# Designing a minibinder against a Chitinophagaceae PKD domain-containing protein

The target is a PKD domain-containing protein from Chitinophagaceae.

Target sequence: MLAAIATISSCSKAIDCVLEGATTSISATKDASNVKQYTFKPGYLGSHSVSTVDWDFGDGQKTTTTGVASVVHTYATAGTKQVKATIKIKNKNKTCSAMPQKAVEVQ

Starting binder: QSLKDFVDQVAWNILTALKMQGLKIKKPGKYTKKTIAAMIAAYFSQNYGDEDDYEKAKEDFRKFLRELIEEIVEQ

The two are predicted to dock like this:
Amino acid sequence: MLAAIATISSCSKAIDCVLEGATTSISATKDASNVKQYTFKPGYLGSHSVSTVDWDFGDGQKTTTTGVASVVHTYATAGTKQVKATIKIKNKNKTCSAMPQKAVEVQ
Amino acid sequence: QSLKDFVDQVAWNILTALKMQGLKIKKPGKYTKKTIAAMIAAYFSQNYGDEDDYEKAKEDFRKFLRELIEEIVEQ
């Protein structure tokens, strides 16, 4: 009984986390005045809340934001940057993680 | 963002999250990023014009995604 209950709960929680991460994304907006400056914002279509986002801008620079807050980043060089966001989603008393990616072509 | 880009993103996210959770795919040759994206695209093709309520449409899509994930995961 106890082992079966724990097993069922673990599988359901894992699948719940896959579902929460499925609709995550990265929004990237180039600045009108500086072609190397971008505003990034996390996307999430579920009903829970984003707690933290760990950003990897693809140029060796990283930062952490809270909630769905935007972050401004200015690249030093042109080229393709692979931006990664590790998005933590609060689901009651546990956290789900997702890692969407986006290629940004910096001029 | 095109529908193709959206379904590709969702397929990528599902596979990545399965890996992060340590879940295995029950038919690895059958369920790839490409085939999962096609299954999601087929969902939109079959359900176009059926729902005007945005919140209902989101709930229906989440239900479809959960059933898809449960189908591909090795239990």
């Amino acid at each position: 009984m106890l082992a079966a209950i724990a097993t069922i709960s673990s599988c359901s929680k894992a699948i719940d986390c896959v579902l929460e991460g499925a609709t995550t994304s990265i929004s990237a907006t180039k600045d009108a005045s500086n072609v190397k400056q971008y505003t990034f914002k996390p996307g999430y279509l579920g009903s829970h809340s984003v707690s933290t986002v760990d950003w990897d801008f693809g140029d060796g620079q990283k930062t952490t934001t809270t909630g769905v807050a935007s972050v401004v980043h200015t690249y030093a060089t042109a080229g393709t940057k692979q931006v990664k966001a590790t998005i933590k989603i609060k689901n009651k008393n546990k956290t789900c993680s997702a890692m969407p990616q986006k290629a940004v072509e910096v001029q | 963002q095109s529908l193709k880009d959206f379904v590709d993103q969702v397929a990528w996210n599902i596979l990545t999250a399965l890996k992060m959770q340590g879940l295995k795919i029950k038919k690895p040759g059958k369920y790839t990023k490409k085939t999962i994206a096609a299954m999601i695209a087929a969902y939109f093709s079959q359900n176009y014009g059926d729902e005007d309520d945005y919140e209902k449409a989101k709930e229906d899509f989440r239900k479809f995604l959960r059933e898809l994930i449960e189908e591909i995961v090795e239990q």

Every structure and binding effect described here is a computational prediction, not a measurement.

## Binder helix 1 and the target around Ala22

The first variant is Asn13Phe. In the starting design, our initial reference, binder Asn13 rests on target Ala22 and hydrogen-bonds to the backbone of Ala22 and Thr24. The change greatly weakens predicted binding. Phe13 touches Val18, Gly21, Ala22 and Ala98 but cannot make those hydrogen bonds, and the added nonpolar contact apparently does not compensate.

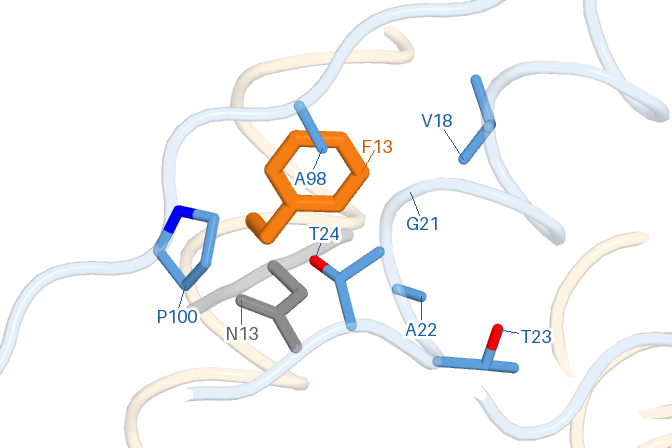
Asn13Phe near target Gly21, Ala22 and Thr24, with the old side chain gray, the new one orange and target residues blue. The close-ups each come from a single predicted structure, whose polar contacts are dashed; the text goes by what most predictions agree on, which may be fewer bonds.

Next come Ala17Gln and Lys58Arg. Binder Ala17 sits against target Val18, while Lys58, on helix 3, grazes Leu45. Swap these in and you get a stronger predicted binder, which becomes the reference. Gln17 keeps Val18, adds Gly21 and hydrogen-bonds to the Ser97 backbone. Arg58 lies against Leu45 and bonds to the backbone of Leu45 and Gly46. Either new polar link could explain the gain.

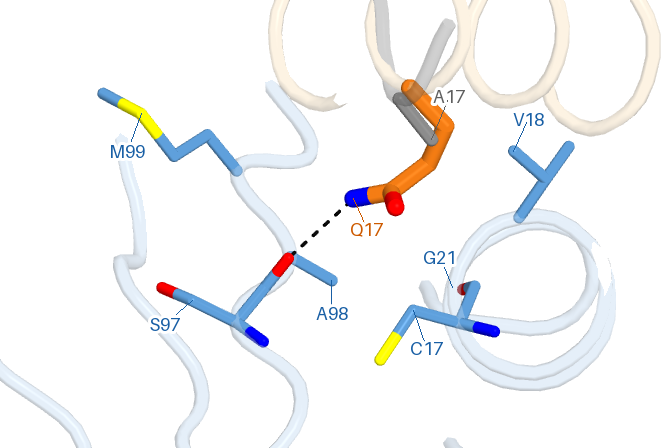
Ala17Gln near target Val18, Gly21 and Ser97.

Gln17Tyr replaces that glutamine, with its Val18, Gly21 and Ser97 contacts. In silico, it looks like a downgrade. Tyr17 adds target Ala98 and bonds to the Met99 backbone instead, while binder Met20 loses Ser97. The rigid ring may fit less comfortably between the target's helix and strand.

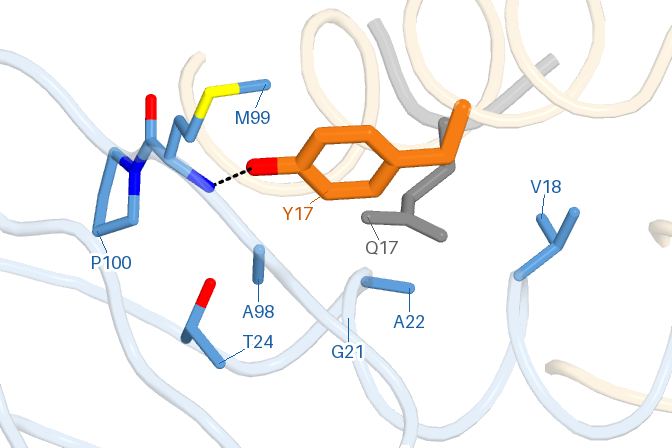
Gln17Tyr near target Val18, Gly21, Ala98 and Met99.

Gln17Asn shortens the same side chain and comes with Arg62Leu. Binder Arg62 touches target Leu19 and Gly46 and forms a salt bridge with Glu20. With both changes, the complex should be about as stable as before, so the reference stays. Asn17 reaches only Val18, and Leu62 just brushes the target. Either the lost contacts matter little or the changes offset each other.

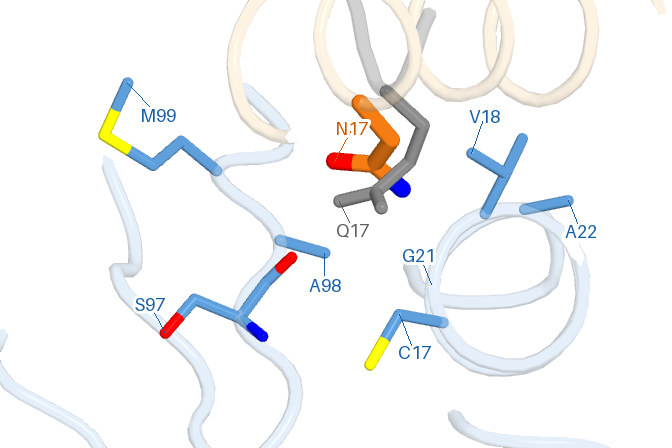
Gln17Asn near target Val18, Gly21 and Ser97.

Asn13Trp with Gln17Met replaces the binder amides that bond to the target backbone at Gly21, Ala22, Thr24 and Ser97. Predicted binding deteriorates sharply. The model cannot place this binder reliably, so there are no new contacts to read. The result echoes Asn13Phe, although Met17 may contribute.

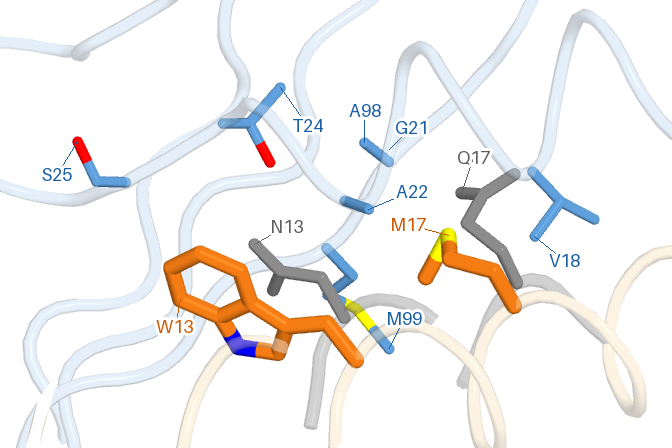
Asn13Trp and Gln17Met near target Val18, Gly21, Ala22 and Thr24.

## Binder helix 3 and neighboring Ile14

Ile14Met and Ile69Leu alter nonpolar binder contacts: Ile14 touches target Ala22, and Ile69 covers Ile15, Val18 and Leu19. The pair weakens modeled binding considerably. Leu69 keeps the same partners, but Met14 only skims Val18 and Ala22, and binder Glu70 loses Ile15. Side-chain shape may matter here as well as hydrophobicity.

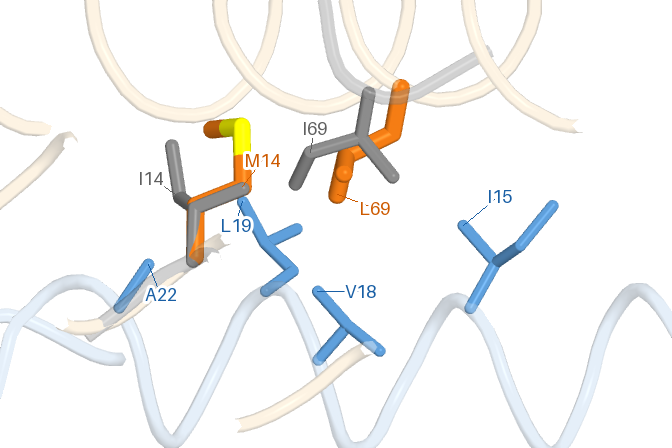
Ile69Leu and Ile14Met near target Ile15, Val18, Leu19 and Ala22.

Arg58Thr removes the binder arginine that bonds to the backbone of target Leu45 and Gly46. The predicted result binds much like the reference, which is retained. Thr58 has no consistent target contact, so these loop interactions seem dispensable. That points toward Gln17 as the source of the earlier gain, without proving it.

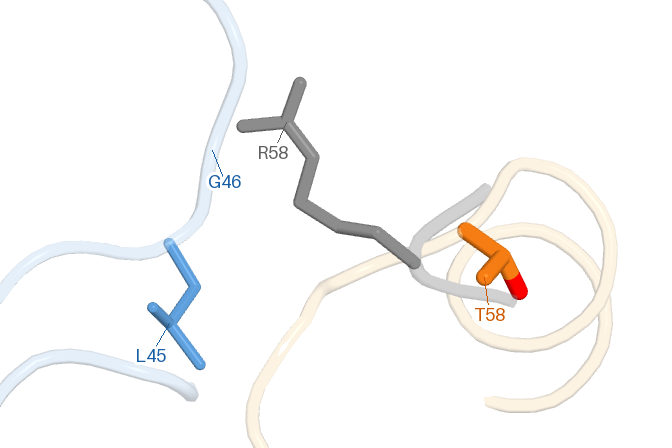
Arg58Thr near target Leu45 and Gly46.

Ile14Met returns, now with Arg66Asn. Binder Ile14 rests on target Ala22, and Arg66 forms a salt bridge with Asp16. Computationally this is a wash, and neither change is kept. Met14 holds Ala22, Asn66 touches Leu19, and the binder's N-terminal end gains contacts with target Ser25, Ile26 and Lys102, possibly offsetting the lost bridge. Since Met14 is tolerated here, suspicion for the earlier drop falls on Leu69 or that combination.

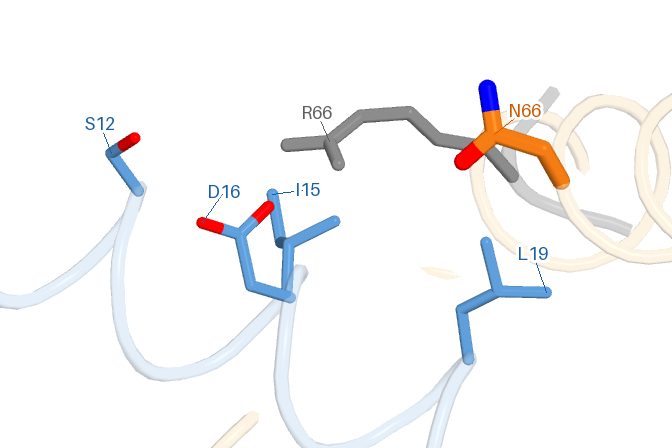
Arg66Asn near target Ile15, Asp16 and Leu19.

## The N-terminal end of binder helix 1

Gln9Asn shortens a binder residue that only grazes target Thr24, Ser25, Pro100 and Gln101. With this change the complex is expected to be more stable, and the variant becomes the reference. Asn9 hydrogen-bonds to the Thr24 backbone. The shorter, less flexible side chain probably presents its amide at a better distance, next to where Asn13 already binds.

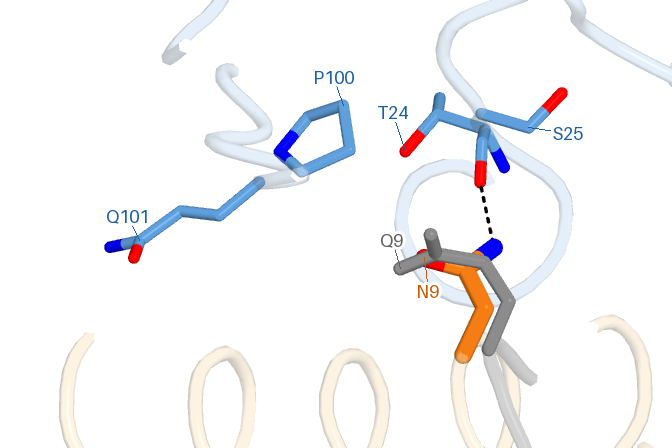
Gln9Asn near target Thr24, Ser25, Pro100 and Gln101.

Gln1Tyr and Val10Met come next. Binder Gln1 has no lasting target contact, while Val10 sits on target Ala22. Predicted binding declines. Tyr1 also stays clear of the target, Met10 reaches Ala22 and Thr23, and binder Arg58 loses some of its loop contacts. Extra bulk at position 10 may shift the binder, but the contacts do not settle the cause.

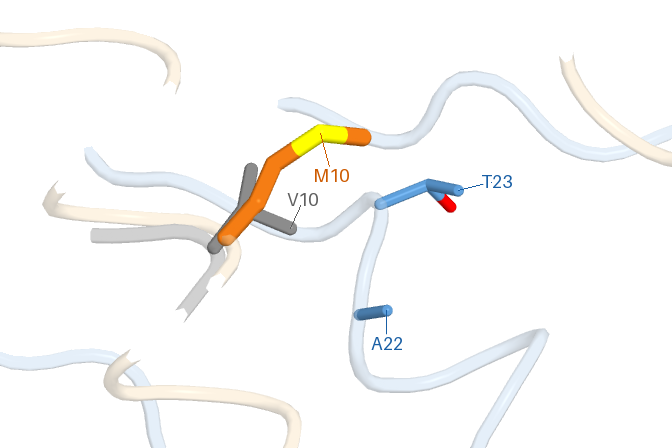
Val10Met near target Ala22 and Thr23.

## Packing along the target helix

Phe61Leu with Ile69Arg changes the binder residue touching target Leu45 and the one covering Ile15, Val18 and Leu19. Modeled binding is much weaker. Leu61 makes only a glancing contact with Thr23. Arg69 gains a salt bridge with Asp16 and keeps Val18, but gives up Ile15 and Leu19, while binder Gln21 and Leu23 lose Ala14. A charge pair seems a poor trade for that nonpolar packing, though Leu61 could share the blame.

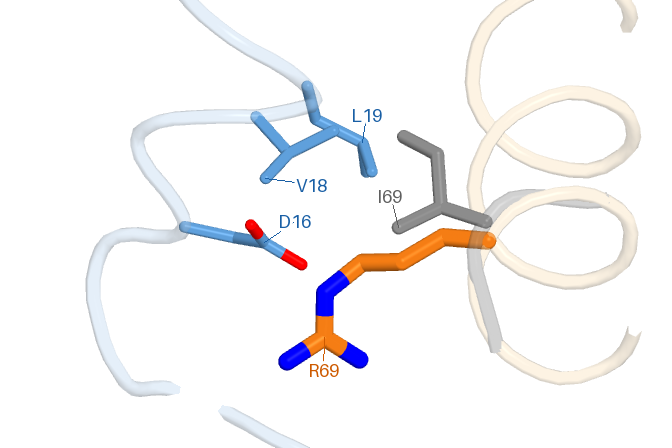
Ile69Arg near target Asp16, Val18 and Leu19, with the old binder overlaid on the new pose.

Ile14Trp enlarges a binder side chain that lies on target Ala22. Swap it in and you get a far weaker predicted binder, with no dependable docking arrangement. This spot can accommodate a flexible methionine, but probably lacks room for an indole ring.

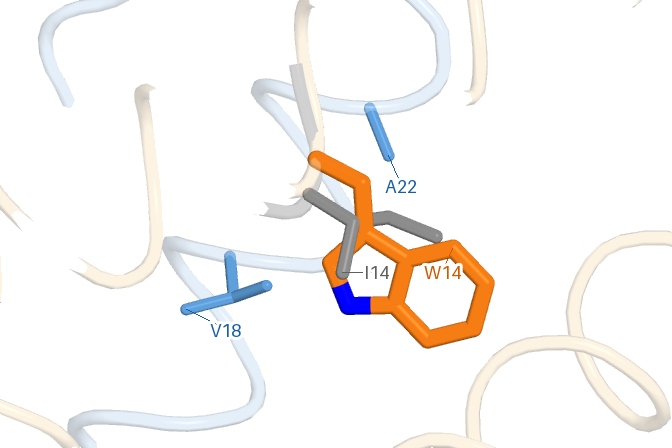
Ile14Trp near target Val18 and Ala22.

Arg62Gln is paired with Ile69Leu. Binder Arg62 contacts target Leu19, Glu20 and Gly46, and Ile69 covers Ile15, Val18 and Leu19. In silico, this is a step down. Gln62 loses the salt bridge and hardly meets the target. Leu69 keeps its partners, but binder Leu65 loses Leu19 and Glu70 again loses Ile15. Both Leu69 variants fare worse, suggesting that isoleucine's shape fits better, although Leu69 is never tested alone.

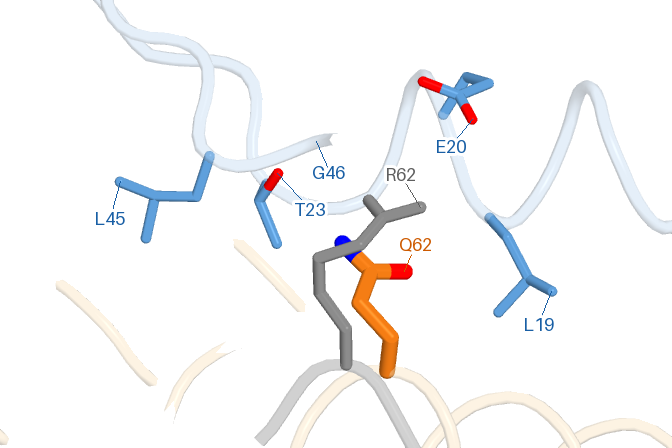
Arg62Gln near target Leu19, Glu20 and Gly46.

Val10Leu and Met20Thr change the binder residues touching target Ala22 and the Ser97/Met99 pair, respectively. The complex is predicted to be far less stable. Thr20 falls out of contact. Leu10 stays on Ala22, but binder Ile14 loses that residue and Asn13 loses its bond to Gly21. Crowding at position 10, lost reach at 20, or both could be responsible.

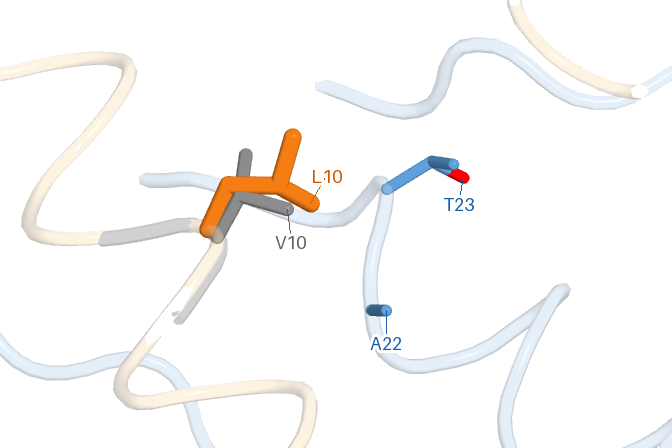
Val10Leu near target Ala22 and Thr23.

## The edges of the interface

Gln75Glu changes the binder's C-terminal residue, which has no stable target contact. Binding probably persists about unchanged, and the reference stays. Glu75 likewise finds no partner, so its charge presumably matters little.

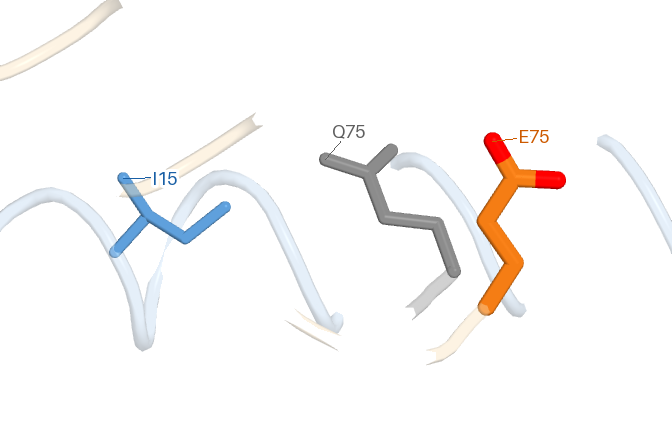
Gln75Glu, with target Ile15 shown.

Trp12Gln comes with Arg62Leu. Binder Trp12 leans on target Gln101, while Arg62 touches Leu19 and Gly46 and pairs with Glu20. The changes strengthen predicted binding and are carried forward. Gln12 makes no regular target contact and Leu62 only brushes the surface, so the contacts do not explain the gain. Leu62 appears in both a neutral and an improved variant, which suggests the Glu20 bridge is optional, but neither change can take the credit alone.

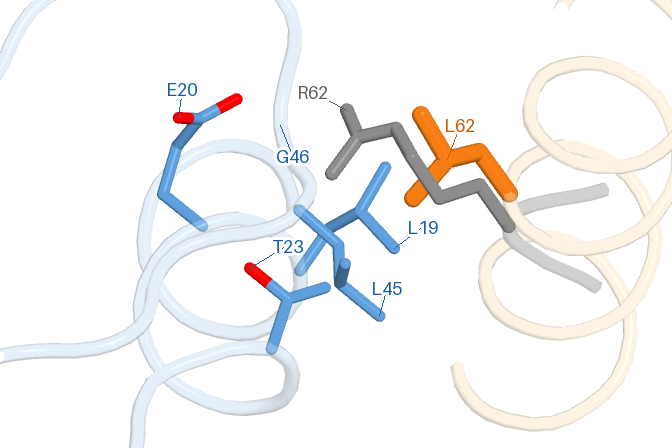
Arg62Leu near target Leu19, Glu20 and Gly46.

## What the target wants

That last variant is the best overall, carrying Gln9Asn, Trp12Gln, Ala17Gln, Lys58Arg and Arg62Leu. It is predicted to bind far better than the starting design, with a confidently modeled interface.

Final binder: QSLKDFVDNVAQNILTQLKMQGLKIKKPGKYTKKTIAAMIAAYFSQNYGDEDDYEKAREDFLKFLRELIEEIVEQ

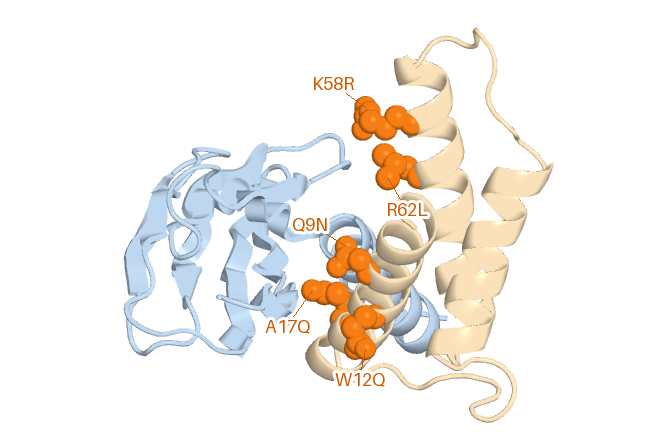
The final complex, with the target pale blue, the binder pale orange and side chains that differ from the start as orange spheres.

The predictions favor compact amides facing the target's backbone: binder Asn9 at Thr24, and Asn13 at Gly21, Ala22 and Thr24. Gln17 extends this pattern to Ser97, although its bond looks less essential.

They also favor closely fitted nonpolar side chains along the target helix. Binder Val10 and Ile14 sit on Ala22, Leu18 on Val18, Leu65 on Leu19, and Ile69 across Ile15, Val18 and Leu19, while Met20 reaches Ser97 and Met99. The polar contacts of binder Arg58, Arg62 and Arg66 appear more negotiable.

On these predictions, avoid aromatic rings at binder positions 13, 14 and 17. With less certainty, since the evidence comes from paired changes, avoid enlarging Val10, shortening Met20 or replacing Ile69, even to gain a salt bridge.